# Sequence variants of a minibinder against a bacterial CGGC domain-containing protein

The target was a bacterial CGGC domain-containing protein.

Target sequence: MAKIAVLYCKKVKDHSCIACAKCYKGMAEKNGEYGRHDEIELVAMTDCGDCPGLVVPRVKVVSETAKNLDREIDTLHLGTCVKLAMETAKCPIDFDHLKPILENKFGIEVVLGTHAY

Starting binder sequence: GLPFSKKEIELVDELAENYPGFKAIFKGRYYYMKENLVRRIAILVRENPSLVEEIARNLREVSKMKLSKEDALRIIRLVRERLQ

All structures and binding outcomes described here were predicted by computation, and none was measured.

## 1. F26Y

The binder mutation F26Y sharply lowered predicted affinity. Phe26, in helix 2, had packed against target Lys90 and Pro92. The added hydroxyl may have been poorly accommodated there, but the variant could not be placed reliably on the target, leaving its contacts unknown. The starting design remained the parent sequence.

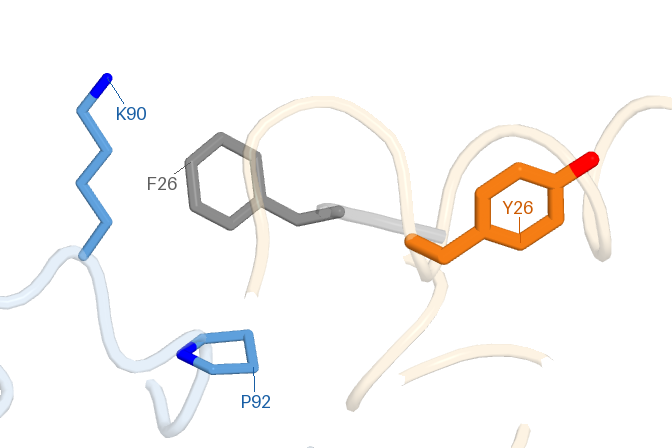
F26Y overlaid on the parent pose near target Lys90 and Pro92, with the old side chain in gray, the new one in orange and target residues in blue. Each close-up shows one of several predicted models, with close polar atoms joined by dashes; the text goes by what most predictions agree on, which may be fewer bonds.

## 2. I55T and N58Y

With I55T and N58Y, both in helix 4, predicted binding was much weaker. Binder Ile55 had rested on target Pro57, while Asn58 had hydrogen-bonded to the target backbone at Gly53, Val55 and Val56. No dependable complex emerged. Tyrosine probably could not reproduce the bonds of the compact amide, although the mutations were not separated. Neither was kept.

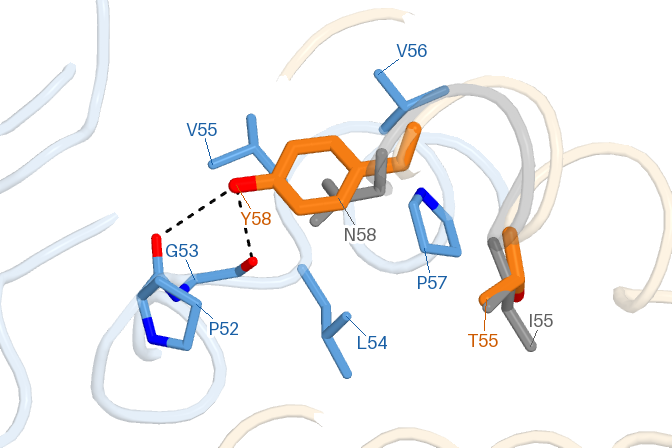
N58Y and I55T beside the target segment from Pro52 to Pro57.

## 3. L51I and E54R

L51I with E54R was predicted to impair binding severely. The binder loop residue Leu51 had contacted target Lys60 and Val61, and Glu54 in helix 4 had formed salt bridges with target Lys60 and Lys105. The variant's binding mode was uncertain. Repulsion between arginine and these lysines was a plausible cause, though altered branching at position 51 may have contributed. The pair was discarded.

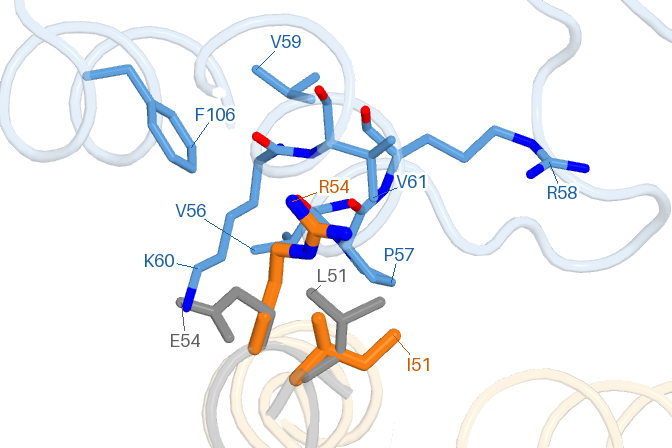
E54R and L51I overlaid on the parent pose, with target Val56 to Val61 and Phe106.

## 4. I41E and E61G

Predicted affinity fell steeply with I41E and E61G. Binder Ile41, in helix 3, had only grazed target Leu54, whereas Glu61, in helix 4, had hydrogen-bonded to target His97 and packed against Leu98. The new contacts could not be assigned. Glycine removed a contacting side chain and may have loosened the helix, while glutamate put charge at a formerly nonpolar position. The parent sequence was retained.

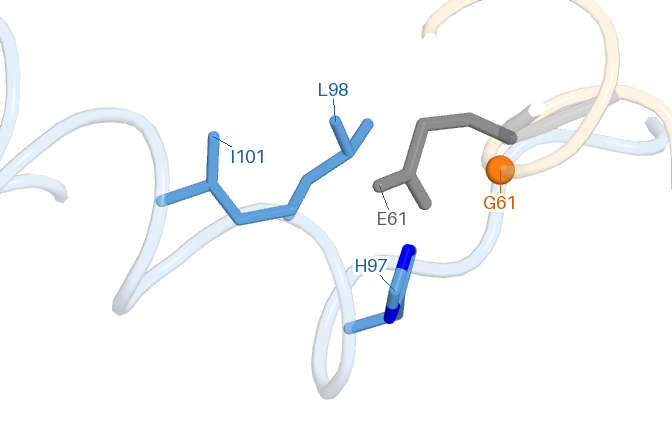
E61G with target His97, Leu98 and Ile101.

## 5. N58E

N58E alone was predicted to be very harmful and was rejected. The amide of binder Asn58 could both donate and accept hydrogen bonds at the target backbone around Gly53, Val55 and Val56. Glutamate is longer, charged and has no side-chain donor, which may explain why the variant had no well-defined position on the target.

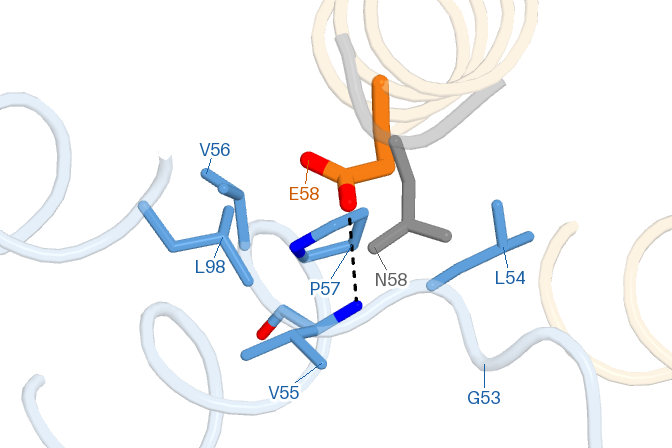
N58E beside target Gly53 to Pro57 and Leu98.

## 6. R57E and V62L

R57E and V62L, both in helix 4, made predicted binding much stronger. Binder Arg57 had lain against target Val56 and Ile101, whereas Glu57 formed a salt bridge with target Lys105. Leu62, like the valine it replaced, contacted target Pro52. Nearby, binder Glu61 gained packing against target Ile101 and a backbone hydrogen bond with His97, although binder Leu37 lost contact with target Leu54.

Better charge pairing and a larger nonpolar side chain could each have helped, so neither mutation could be credited alone. This variant became the parent sequence.

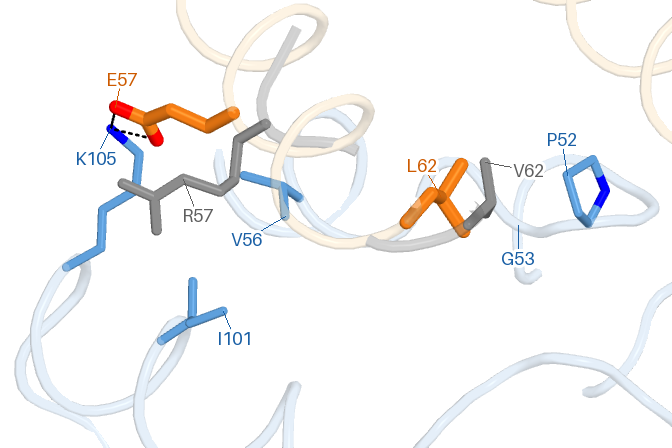
R57E and V62L with target Pro52, Gly53, Val56, Ile101 and Lys105.

## 7. M33D and R40F

A large fall in predicted affinity followed M33D and R40F in helix 3. Binder Met33 had covered target Cys51, Pro52 and Pro92, and Arg40 had formed a salt bridge with target Asp50. No reliable arrangement was obtained. The pair presumably set a charge against a nonpolar patch while depriving Asp50 of its partner, and it was dropped.

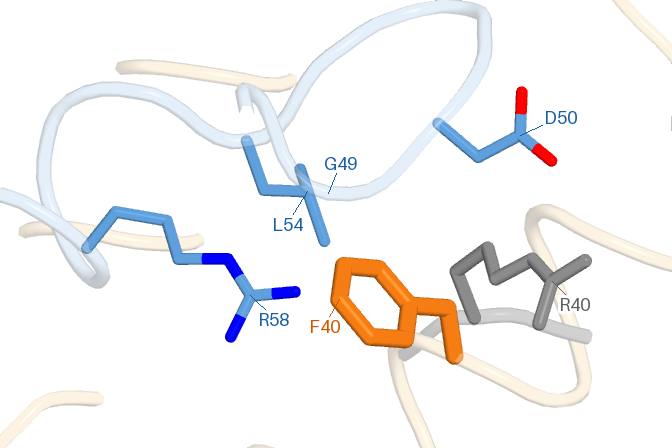
R40F with target Gly49, Asp50, Leu54 and Arg58.

## 8. N58W

N58W was predicted to impair binding greatly. Binder Trp58 kept the hydrogen bond to the backbone of target Gly53 and reached Leu98, but the bonds to Val55 and Val56 disappeared. Packing of binder Leu44 against target Pro57, and of binder Glu57 against target Lys105, was also lost. Added nonpolar surface apparently could not replace the close polar fit of asparagine, which was retained.

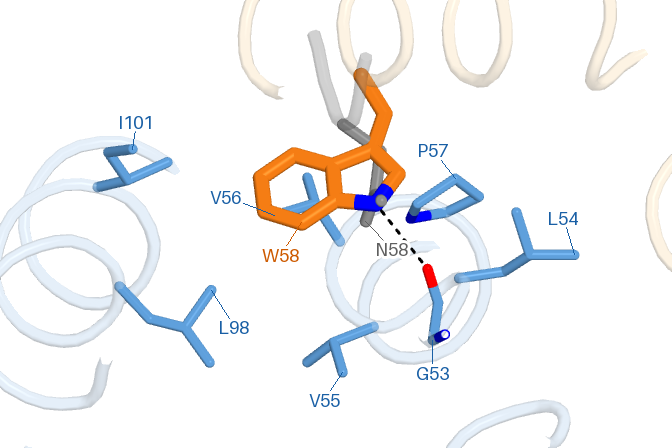
N58W with target Gly53 to Pro57, Leu98 and Ile101.

## 9. Y31P

Predicted affinity rose with Y31P. Neither tyrosine nor proline at this position, at the start of binder helix 3, made a persistent target contact. Further along the helix, however, Tyr32 gained contact with target Cys51, Asn36 hydrogen-bonded to target Asp50, and Leu37 regained target Leu54. Proline is often well suited to the first turn of a helix and may have helped position these residues indirectly. Y31P was carried forward.

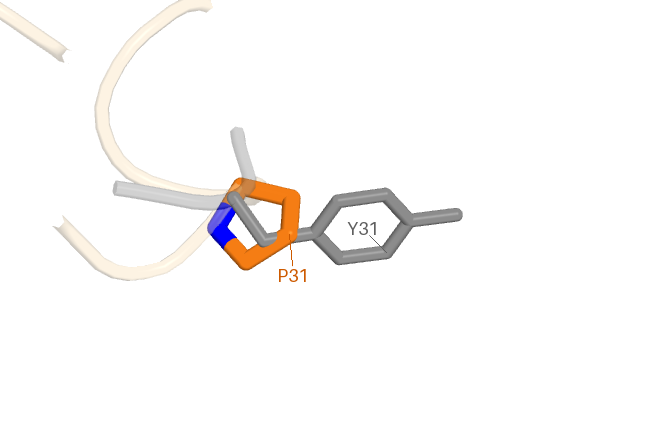
Y31P in the binder, with no target residue close enough to be drawn.

## 10. L44W and I55R

The variant carrying L44W and I55R showed far weaker predicted binding. Binder Leu44 in helix 3 and Ile55 in helix 4 had both packed against target Pro57. A bulky indole, a charged arginine or both may have disrupted this nonpolar site, but the complex was too uncertain to tell. The parent sequence stayed unchanged.

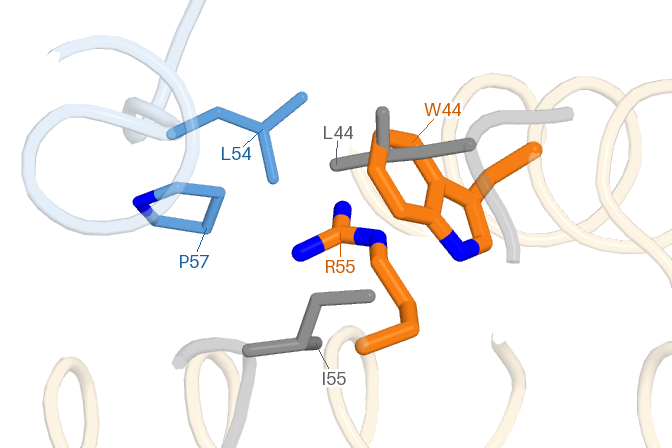
L44W and I55R with target Leu54 and Pro57.

## 11. Y32T and N58E

Together, Y32T and N58E were predicted to be highly harmful. Binder Tyr32 had contacted target Cys51, and Asn58 had maintained its bonds to the target backbone. The variant gave no trustworthy binding geometry. Since N58E alone had been very unfavorable in an earlier parent sequence, it probably sufficed here, and the effect of Y32T remained unknown. Neither was adopted.

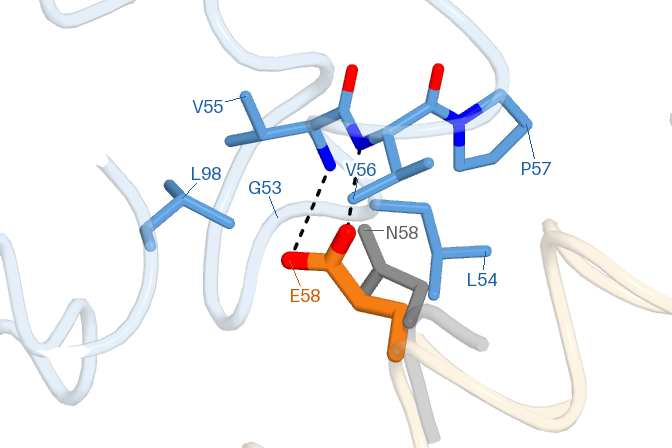
N58E near target Gly53, Val55, Val56 and Leu98.

## 12. E61Y

E61Y, in helix 4, was predicted to improve binding. Binder Glu61 had packed against target Leu98 and Ile101. Tyr61 preserved these contacts, added packing against target His97 and hydrogen-bonded to the backbone of target Asp94, although binder Leu62 lost contact with target Pro52. The ring likely suited this largely nonpolar surface better than a carboxylate, while still offering a polar tip. The mutation entered the parent sequence.

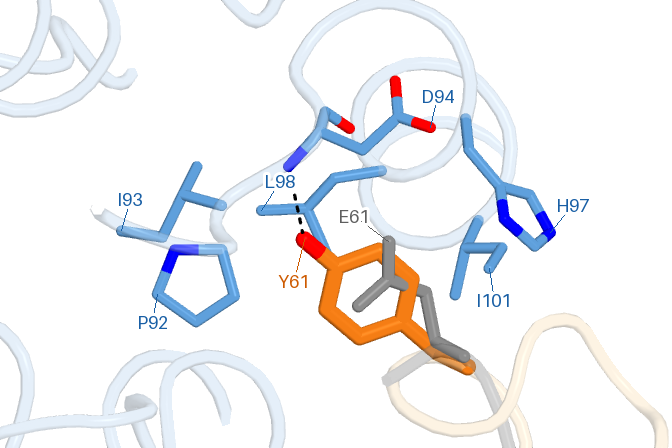
E61Y with target Pro92 to Asp94, His97, Leu98 and Ile101.

## 13. I55R

With I55R alone, predicted affinity fell. Binder Ile55 had touched target Pro57, but arginine found no stable partner on the target. Binder Leu37 and Ile41 also lost target Leu54, and binder Leu51 lost target Val61. Although Leu62 regained target Pro52, the long, charged side chain appeared to unsettle the surrounding hydrophobic packing. Isoleucine was kept.

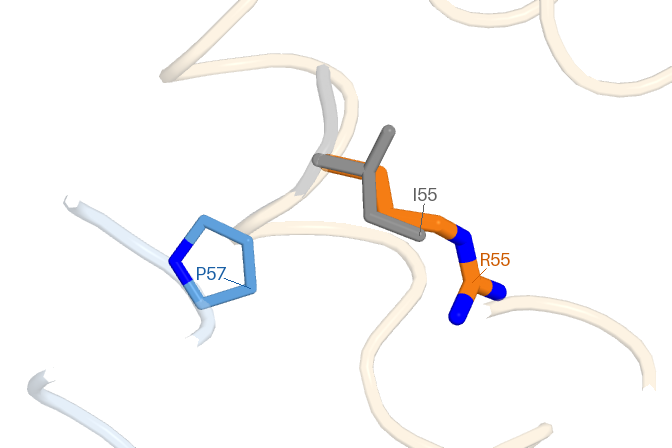
I55R with target Pro57.

## 14. M33Y and L37W

M33Y and L37W in helix 3 weakened predicted binding. Binder Tyr33 did not maintain the contacts of methionine with target Cys51, Pro52 and Pro92. Trp37 still packed against target Pro52 and Leu54 and added a hydrogen bond to the Gly53 backbone. Binder Ile25, Phe26 and Leu62 gained contact with target Pro52, but binder Asn36 lost its hydrogen bonds to target Asp50 and Cys51. The larger rings seemed to rearrange the site at a net cost, and the variant was set aside.

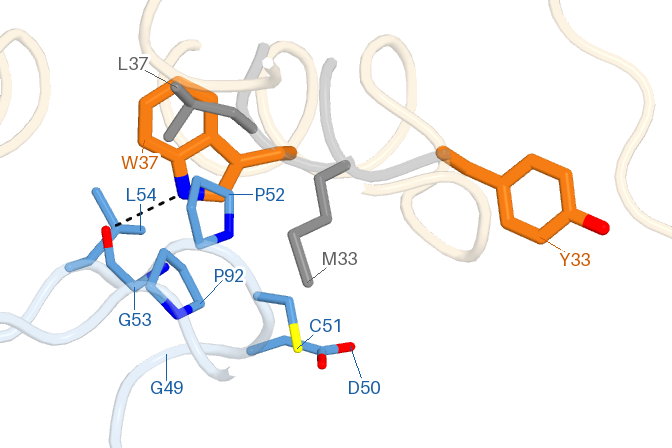
L37W and M33Y with target Gly49 to Leu54 and Pro92.

## 15. N36Y and R40W

The helix 3 pair N36Y and R40W was predicted to be harmful. Binder Asn36 had hydrogen-bonded to target Asp50 and the Cys51 backbone, whereas tyrosine only brushed Cys51. Trp40 lay against target Asp50 but could not form the salt bridge that arginine had. Binder Arg29 also lost its bond to the backbone of target Lys90. Aromatic packing appeared a poor substitute for these polar interactions, and the parent sequence stood.

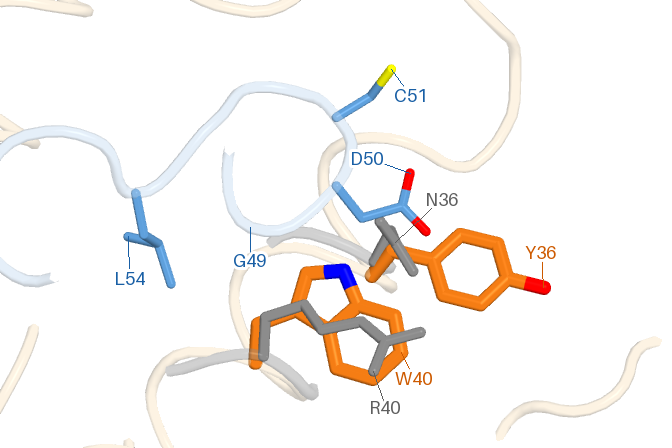
R40W and N36Y with target Gly49, Asp50, Cys51 and Leu54.

## 16. L37I and R40Q

Predicted binding was weaker with L37I and R40Q. Binder Ile37 preserved the contacts with target Pro52 and Leu54, while Gln40 exchanged the salt bridge for hydrogen bonds to the backbone of target Gly49 and Asp50. Binder Asn36 also lost its bond to Asp50. Poorer pairing with this acidic residue was a likely cause, although an effect of L37I could not be excluded. Neither mutation was retained.

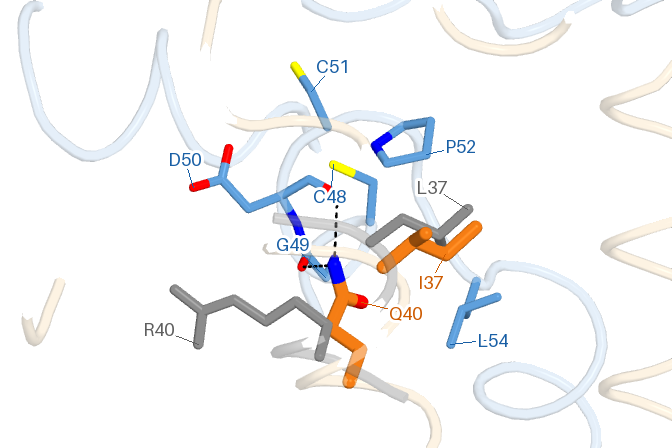
R40Q and L37I with target Cys48 to Pro52 and Leu54.

## Final design and target preferences

Variant 12 ranked highest. It carried Y31P, R57E, E61Y and V62L, and had a confidently modelled interface and much stronger predicted binding than the starting design.

Final binder sequence: GLPFSKKEIELVDELAENYPGFKAIFKGRYPYMKENLVRRIAILVRENPSLVEEIAENLRYLSKMKLSKEDALRIIRLVRERLQ

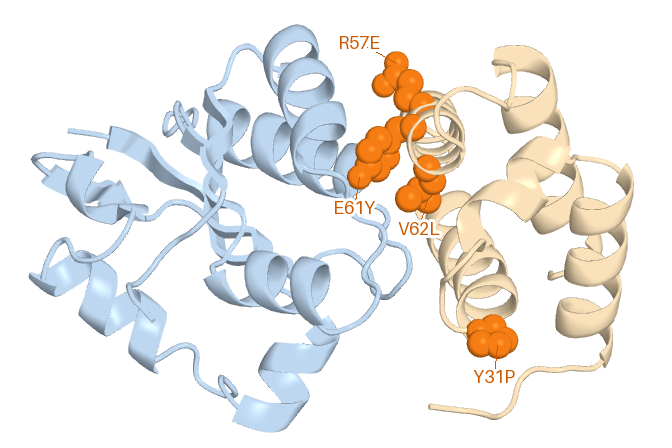
The final complex, with the target in pale blue, the binder in pale orange and side chains differing from the start as orange spheres.

The predictions favored asparagine at binder position 58, bonded to the target backbone at Gly53, Val55 and Val56. Around it they favored moderately sized nonpolar side chains: Met33 and Leu37 on target Pro52, and Leu44 and Ile55 on target Pro57. The preferred polar partners were Asn36 and Arg40 for target Asp50, Glu54 for target Lys60 and Lys105, and Glu57 for Lys105. Tyrosine at position 61 suited the surface around target His97, Leu98 and Ile101, and proline suited the start of binder helix 3.

Single mutations supported the preferences at binder positions 26, 31, 55, 58 and 61, whereas the others rested on paired changes. Overall, the predictions argued against replacing Asn58, adding a hydroxyl to Phe26, placing charges or large rings against the target's proline-centered patches, facing its lysines with arginine, or giving up the salt bridge to target Asp50.